Editing a minibinder against a DUF1643 protein

The target is the DUF1643 domain-containing protein of Cupriavidus sp. USMAA2-4, or possibly one domain of it.

Target sequence: MKHLLNQTLVGRDGAILSDCEQYRYRLWREWDSGRPALGFIMLNPSTADHQVDDPTITRCLQRAIAGKYGRLEVVNLFPLRSTDPDGLLTHPAPLGDRADLNDAVIMDAIDRCAMVICAWGAHKAAPARAAEVLRIIRMCGRGKLLYHLGLNQDGSPKHPLYIAAKTRPQPFQQ

Starting binder: MTDEEALEFYDELKEMFEKFKKTGLTLEEVIKSFSKKEKKEFKKGKKKFKENGISEKKFYSLFDVFLKR

Computed backbone of the complex, before any changes:
């Protein structure tokens, strides 16, 4: 695992990637250490890393800043970096070299958060992984941190891209 | 187990590892150094997590990641 850091004039940014860089286990942005952290649990990472944001990370960051948070934490049901989530269905190891590692990193990230927004969407890869991740989060006593920005018809939490910035998070009851 | 009980229980387990953070010790070495009471609590936690569908490997990984933070 690589711990990649980017010290900026505003704060500290970073990411945890696999050595092969196919997997991103965690991404963070910090601009005010005196404020709480906002977390997101999404389906899988796209192109963002310790230095570069993608459109999804940009949206999450804007929401965190507007909500008066000082840090963003991003984790995923699957660590496999892919711009096309259908790649999760065909890849031989979508959970990485160690399937247990992603869940442990999720817990470490959300332990820092005052709120965690579930936002993995309705892709068919999500339900089984979401159930596993939610079970661990609740067993660690962190279930009350879970929120969403709206639910799809199947009960899955909506992805933050294209959600209005003023949409208020609601408790995630699942 | 209530959310509050789960919170206290998980946090108590993490606290047992707190003084070993960044020491370079492996998870096995840290557990070996636990008192009899601490070993019993860790084993109790492992059993509770397994009863709730969380494998021993995942349970150990929670604390391995914590130690290396």

All structures and binding effects here are computed, and none has been measured.

1. Does Ala6Lys leave the binder's predicted affinity intact? Yes, it is about the same. In the binder's first helix, Ala6 only grazes target residues 138 to 141. The longer lysine rests against the target's Met139, but the binder's Met1 loses its contact with that residue, so this may be an even trade. The starting design remains the template, the best design so far and the basis for the next variant.

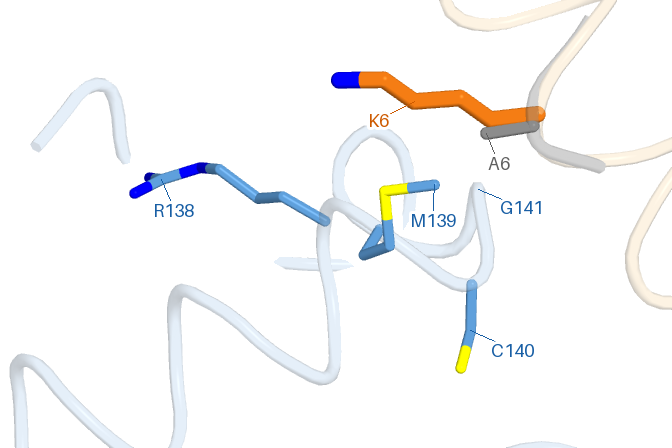
Ala6Lys near the target's Arg138, Met139, Cys140 and Gly141, with the old side chain gray, the new one orange and target residues blue. In every panel, a dashed line is a polar contact in that particular model; the text goes by what most predictions agree on, which may be fewer bonds.

2. Is Tyr60Lys predicted to enhance affinity, reduce it or be neutral? Neutral. Position 60 lies in the binder's fourth helix, and neither tyrosine nor lysine makes lasting contact with the target from there. The binder's Ile54 slips off the target's Arg135 at no apparent cost. The template is unchanged.

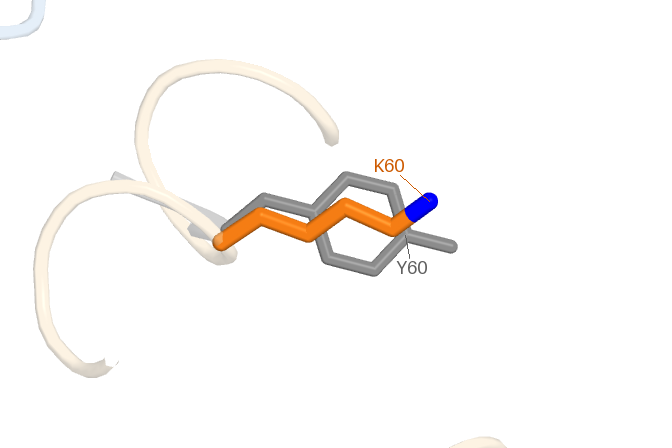
Tyr60Lys, with no target residue close enough to draw.

3. What do Asp3Asn, Ala6Asn and Asn52Ser together mean for target engagement? Probably no change, by the prediction. Binder position 3 stays on the fringe. Asn6 hydrogen-bonds to the backbone of the target's Arg138 and meets its Met139, which the binder's Met1 leaves. In the third helix, Ser52 keeps the Met139 contact and adds a backbone hydrogen bond to the target's Arg135. Such exposed bonds may gain little over bonds to water. The edits are set aside.

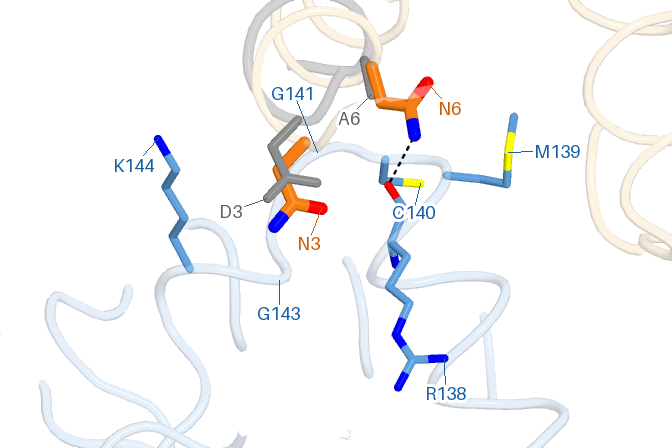
Ala6Asn and Asp3Asn beside target residues Arg138 to Gly141, Gly143 and Lys144.

4. Is Leu62Arg bad news for binding? Yes, predicted binding suffers badly. Leu62, in the fourth helix, sits against Ala104 and Met107, a nonpolar patch on a target helix. With arginine, the binder has no reliable modelled placement, so there are no new contacts to read. A long, charged side chain probably fits this patch poorly. Leucine stays.

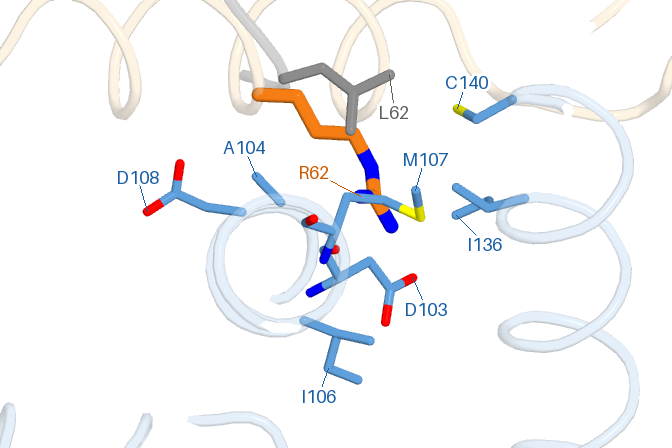
Leu62Arg laid onto the template's pose, near target residues including Ala104, Met107 and Asp108.

5. Do Leu7Phe, Tyr10Trp and Gly53Tyr undermine what the template does well? No, the variant keeps pace in predicted affinity. Phe7 lies against the target's Gly141 and Arg142, as leucine did. Trp10 keeps the tyrosine's contact with target Cys140 but loses Arg142, and the loop residue Tyr53 only skims target Arg135, as glycine did. The extra aromatic bulk finds no new partner, and the template stays as it is.

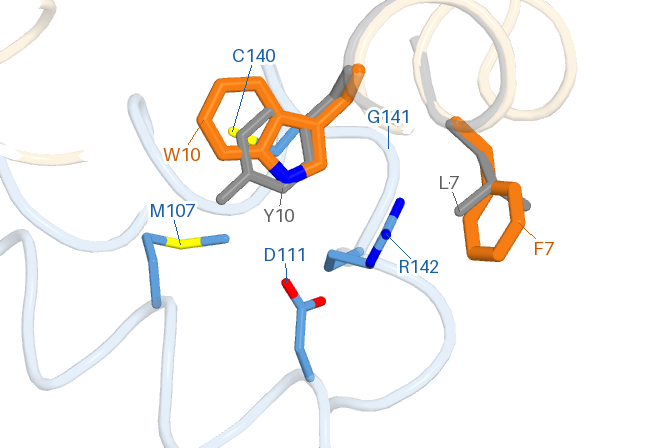
Tyr10Trp and Leu7Phe near the target's Met107, Asp111, Cys140, Gly141 and Arg142.

6. Does predicted affinity survive Tyr10Phe, Phe49Leu and Gly53Ser intact? No, it drops sharply, and the variant finds no dependable docking position. In the template, Tyr10 meets the target's Cys140 and Arg142, Phe49 in the third helix covers its Met139 and Cys140, and Gly53 hardly reaches it. Removing a hydroxyl and an aromatic ring around Cys140 could loosen this patch, but the three edits cannot be judged separately. None is kept.

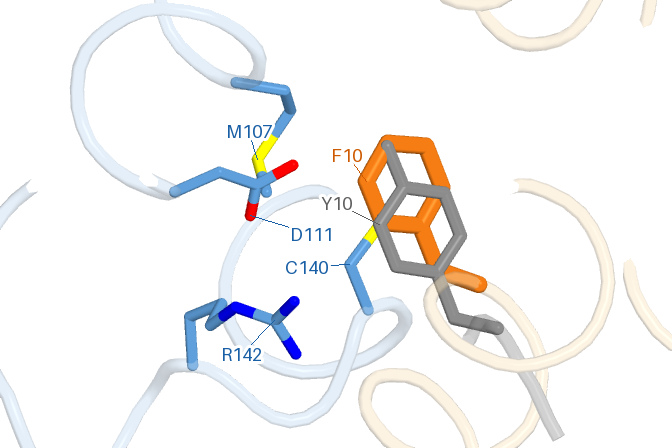
Tyr10Phe laid onto the template's pose, near the target's Met107, Asp111, Cys140 and Arg142.

7. How does Tyr10Ala classify: enhancing, reducing or neutral? Affinity-reducing, in the prediction. Alanine still touches the target's Cys140 but cannot reach Arg142, and the binder's Ile54 loses target Arg135. The tryptophan variant also gave up the Arg142 contact yet held level, so the likelier problem is the lost bulk of a large ring. The template keeps Tyr10.

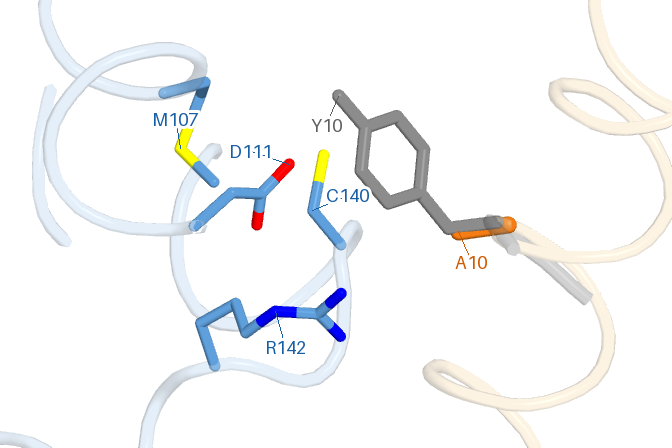
Tyr10Ala facing the target's Met107, Asp111, Cys140 and Arg142.

8. What is the expected consequence of Ala6Lys, Ser61Ala and Lys68Glu? Stronger predicted engagement. Lys6 again takes over from the binder's Met1 at target Met139. In the fourth helix, Ala61 gives up serine's hydrogen bonds to the target's Arg98 and Asp100 but stays against Asp100, while the binder's Lys57 loses its salt bridge to that aspartate. Lys68 had no steady partner, whereas Glu68 meets the target's His3 and Leu4 and hydrogen-bonds to the Leu4 backbone. The binder's Asp64 reaches Leu4 too. Ala6Lys was neutral alone, which points toward the other edits or the combination, without singling one out. All three enter the template.

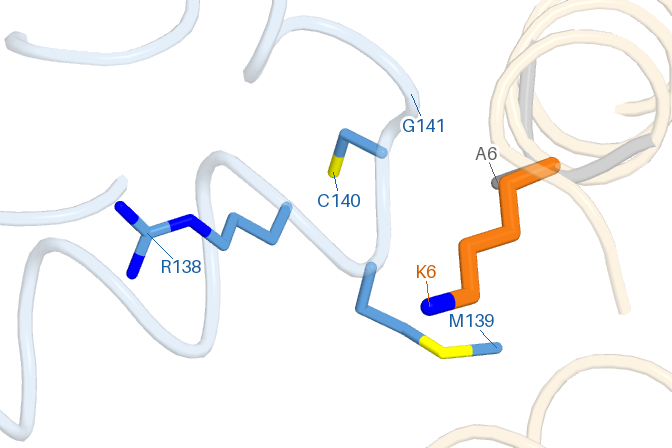
Ala6Lys beside the target's Arg138, Met139, Cys140 and Gly141.

9. Does Val65Ile spell trouble for binding? Yes, predicted binding weakens. Val65, in the fourth helix, nestles against the target's Ala104, Val105 and Asp108. Isoleucine keeps these and adds Leu101, but the binder's Asp64 loses target Leu4, and its Glu68 loses both the His3 contact and the hydrogen bond to Leu4. The extra carbon may nudge the end of the helix out of place. Valine is retained.

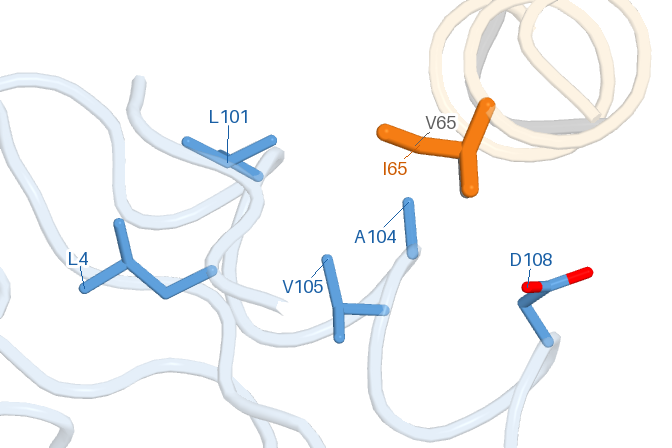
Val65Ile among the target's Leu4, Leu101, Ala104, Val105 and Asp108.

10. Does Asn52Met undercut the template's hold on the target? Yes, the hold is predicted to be weaker. Asparagine and methionine both lie against the target's Met139, and nothing else shifts, so the contacts do not explain the loss. A greasier side chain is no automatic gain, even beside a nonpolar partner. Asn52 stays.

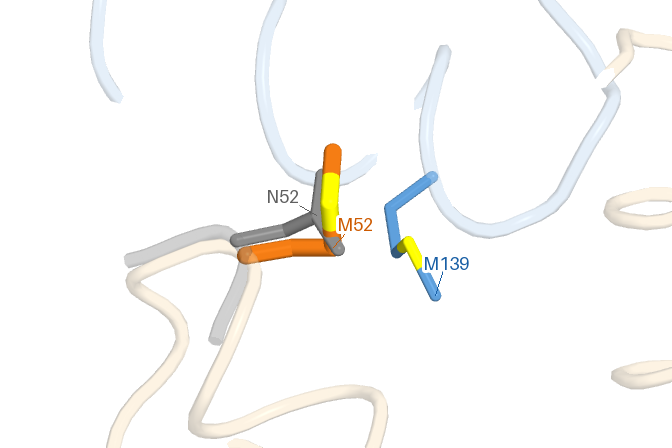
Asn52Met next to the target's Met139.

11. Do Lys6Glu, Lys14Arg and Glu68Met leave affinity intact? No, computed affinity drops. Glu6 only brushes the target's Met139, where lysine had settled. Arg14, in the first helix, preserves the salt bridge to target Asp111 and remains near the positive Arg142. Met68 trades the target's His3 and Leu4, hydrogen bond included, for its Met1 and Leu5. Elsewhere, the binder's Lys48 gains Met139, while its Leu7 loses Arg142 and its Asp64 loses Leu4. The cost cannot be assigned to one edit, and all three are dropped.

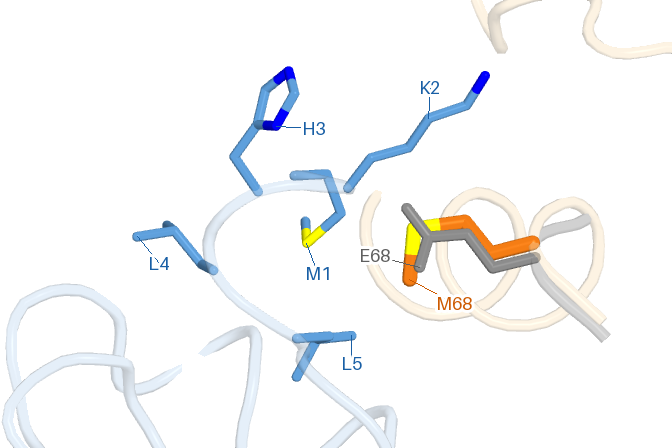
Glu68Met beside the target's Met1, Lys2, His3, Leu4 and Leu5.

12. Would Leu62Asp count as enhancing, reducing or neutral? Strongly affinity-reducing, as modelled. The binder adopts a different pose, with Asp62 against the target's Leu9 and Val10 instead of Ala104 and Met107. Both a positive and a negative residue have now fared badly here, which suggests that the original patch needs a nonpolar partner. The template keeps Leu62.

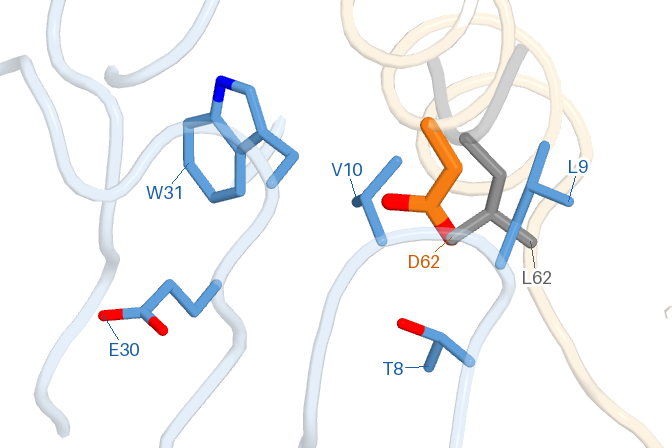
Leu62Asp with the old binder laid onto the new pose, near target residues including Leu9 and Val10.

13. What should Val65Arg do to target engagement? It is predicted to weaken it greatly, leaving no trustworthy pose. Arginine might seem a good match for the target's Asp108, but valine also fits closely against the target's Ala104 and Val105. Since isoleucine lost ground too, limited room is a plausible explanation, perhaps compounded here by burying a charge. The edit is discarded.

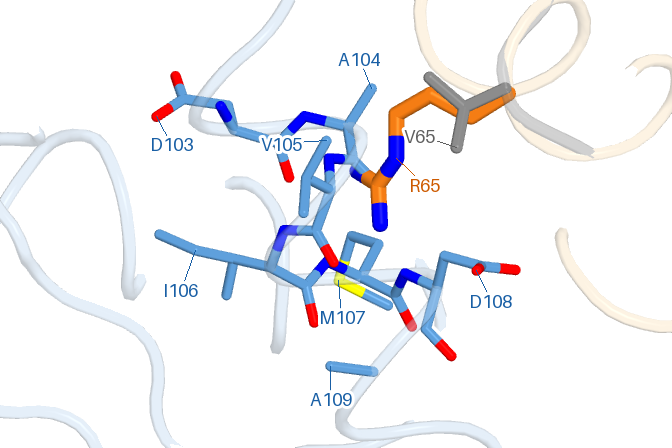
Val65Arg laid onto the template's pose, near target residues including Ala104, Val105 and Asp108.

14. Is Phe49Asp bad news at the interface? Yes, modelled binding falls a long way. The ring that covered the target's Met139 and Cys140 is gone, and the binder moves to another pose, where Asp49 touches and hydrogen-bonds to target Tyr162. A small carboxylate is probably a poor cover for those sulfur-containing side chains. The earlier variant with leucine here also fared badly, though it carried other edits. Phe49 remains.

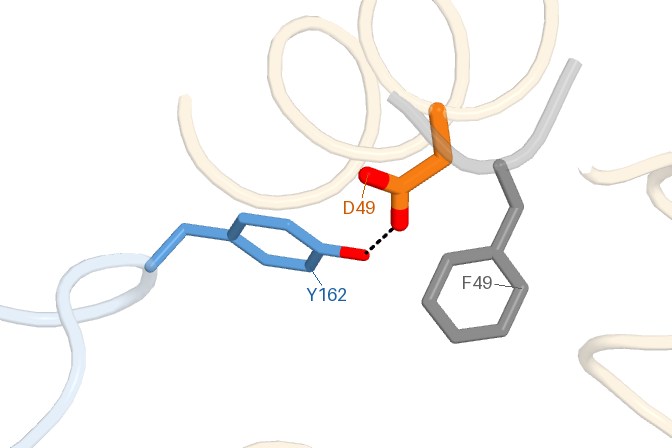
Phe49Asp near the target's Tyr162, with the old binder laid onto the new pose.

15. Does Glu4Gln erode what the template already achieves? No, predicted affinity keeps pace. Glu4, early in the first helix, has only a glancing contact with the target's Lys144, and glutamine has no regular partner. The binder's Leu7 also loses target Arg142 without evident harm. The negative charge seems to contribute little, and the template is unchanged.

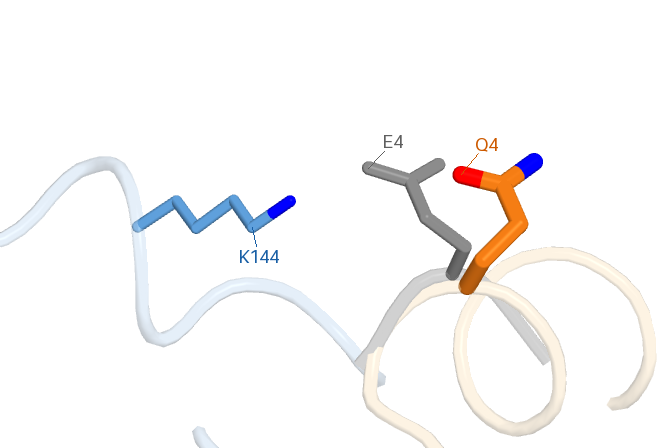
Glu4Gln near the target's Lys144.

16. Is affinity intact after Ala61Ile? No, it is predicted to fall steeply. Alanine touches only the target's Asp100, while isoleucine also reaches Leu101 and Ala104. Meanwhile the binder's Lys58 loses its salt bridge to target Glu132. Serine and alanine both fit here, so the larger, branched side chain may wedge the helices apart despite touching more of the target. Ala61 is kept.

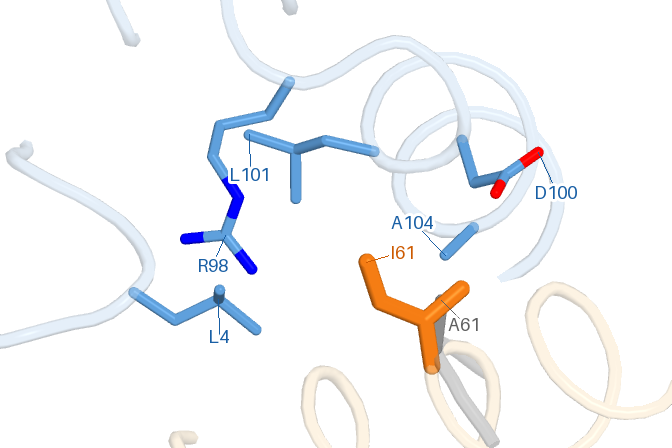
Ala61Ile among the target's Leu4, Arg98, Asp100, Leu101 and Ala104.

17. Where does Ile54Thr fall: enhancing, reducing or neutral? It reduces predicted affinity. From the loop before the fourth helix, Ile54 spans the target's Arg135, Ile136 and Met139. The shorter, more polar threonine holds only Ile136. The binder's Lys58 also loses its salt bridge to target Glu132, and its Glu68 loses target His3. Isoleucine's nonpolar reach probably helps seat this part of the binder, and it stays.

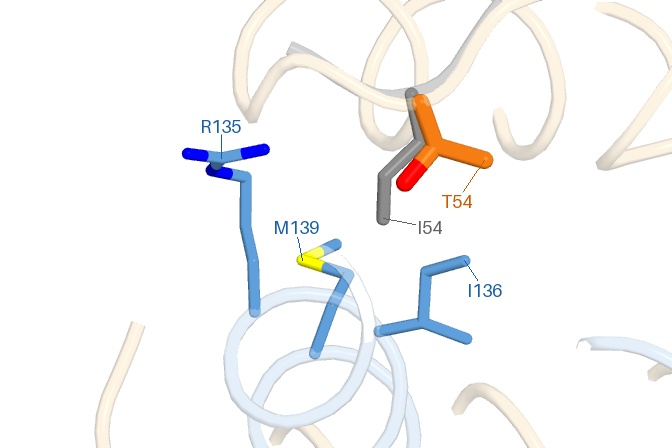
Ile54Thr facing the target's Arg135, Ile136 and Met139.

18. What follows from Leu7Lys for target engagement? Stronger engagement, according to the prediction. Leu7 lay against the target's Gly141 and Arg142. Lysine keeps Gly141 but puts a positive charge near Arg142, which would ordinarily be unfavorable. The binder's Lys57 is no longer close to the like-charged target Arg98, which might help, but that also happened in neutral and weaker variants. The contacts do not explain the gain. Lys7 joins the template.

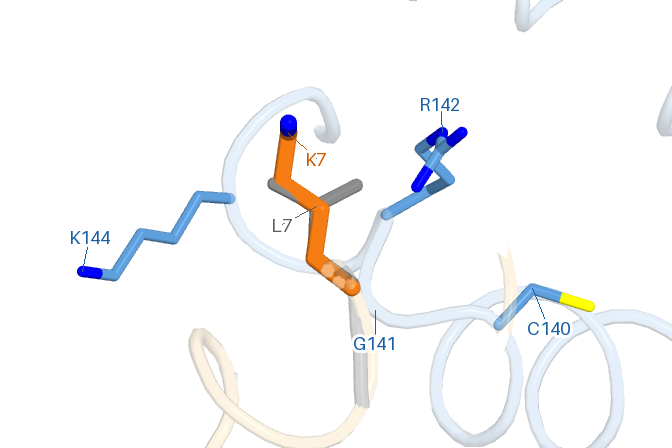
Leu7Lys beside the target's Cys140, Gly141, Arg142 and Lys144.

This last variant is the best overall. It carries Ala6Lys, Leu7Lys, Ser61Ala and Lys68Glu, has a confidently modelled interface, and is predicted to bind far better than the starting design.

Final binder: MTDEEKKEFYDELKEMFEKFKKTGLTLEEVIKSFSKKEKKEFKKGKKKFKENGISEKKFYALFDVFLER

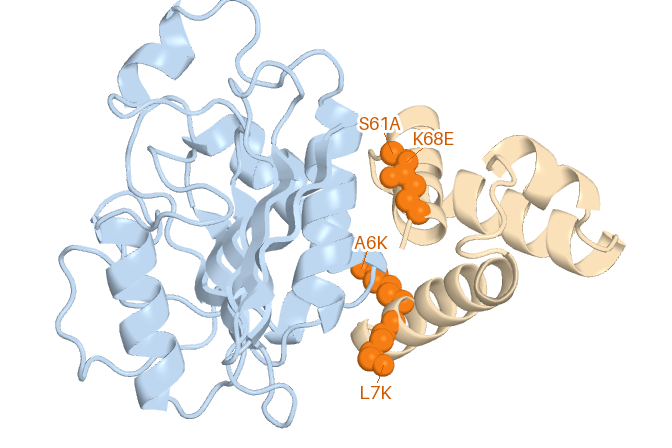
The final complex, with the target pale blue, the binder pale orange and the side chains that differ from the start shown as orange spheres.

The predictions favor a binder that covers two nonpolar patches on the target with side chains of the right size. Around the target's Ile136, Met139 and Cys140, that means phenylalanine at binder position 49, isoleucine at 54 and a large aromatic residue at 10. Along the target helix from Asp100 to Asp108, it means leucine at 62, valine at 65 and a small residue such as alanine at 61.

Salt bridges flank these patches in the final model: binder Asp11 to target Arg142, binder Lys14 to target Asp111, binder Lys58 to target Asp103 and Glu132, and binder Arg69 to target Asp108. Their individual value was not isolated. At the rim, the predictions favor lysine at binder position 7 and tolerate changes at 4, 6 and 60. Glu68 arrived with an improvement, but its contacts with the start of the target chain are not among the final model's established ones, so its role is less certain.

The predictions argue against charge at binder positions 49, 62 and 65, extra bulk at 61 and 65, smaller side chains at 10 and 54, and methionine at 52. On this surface, they favor a close fit over simply touching more of the target.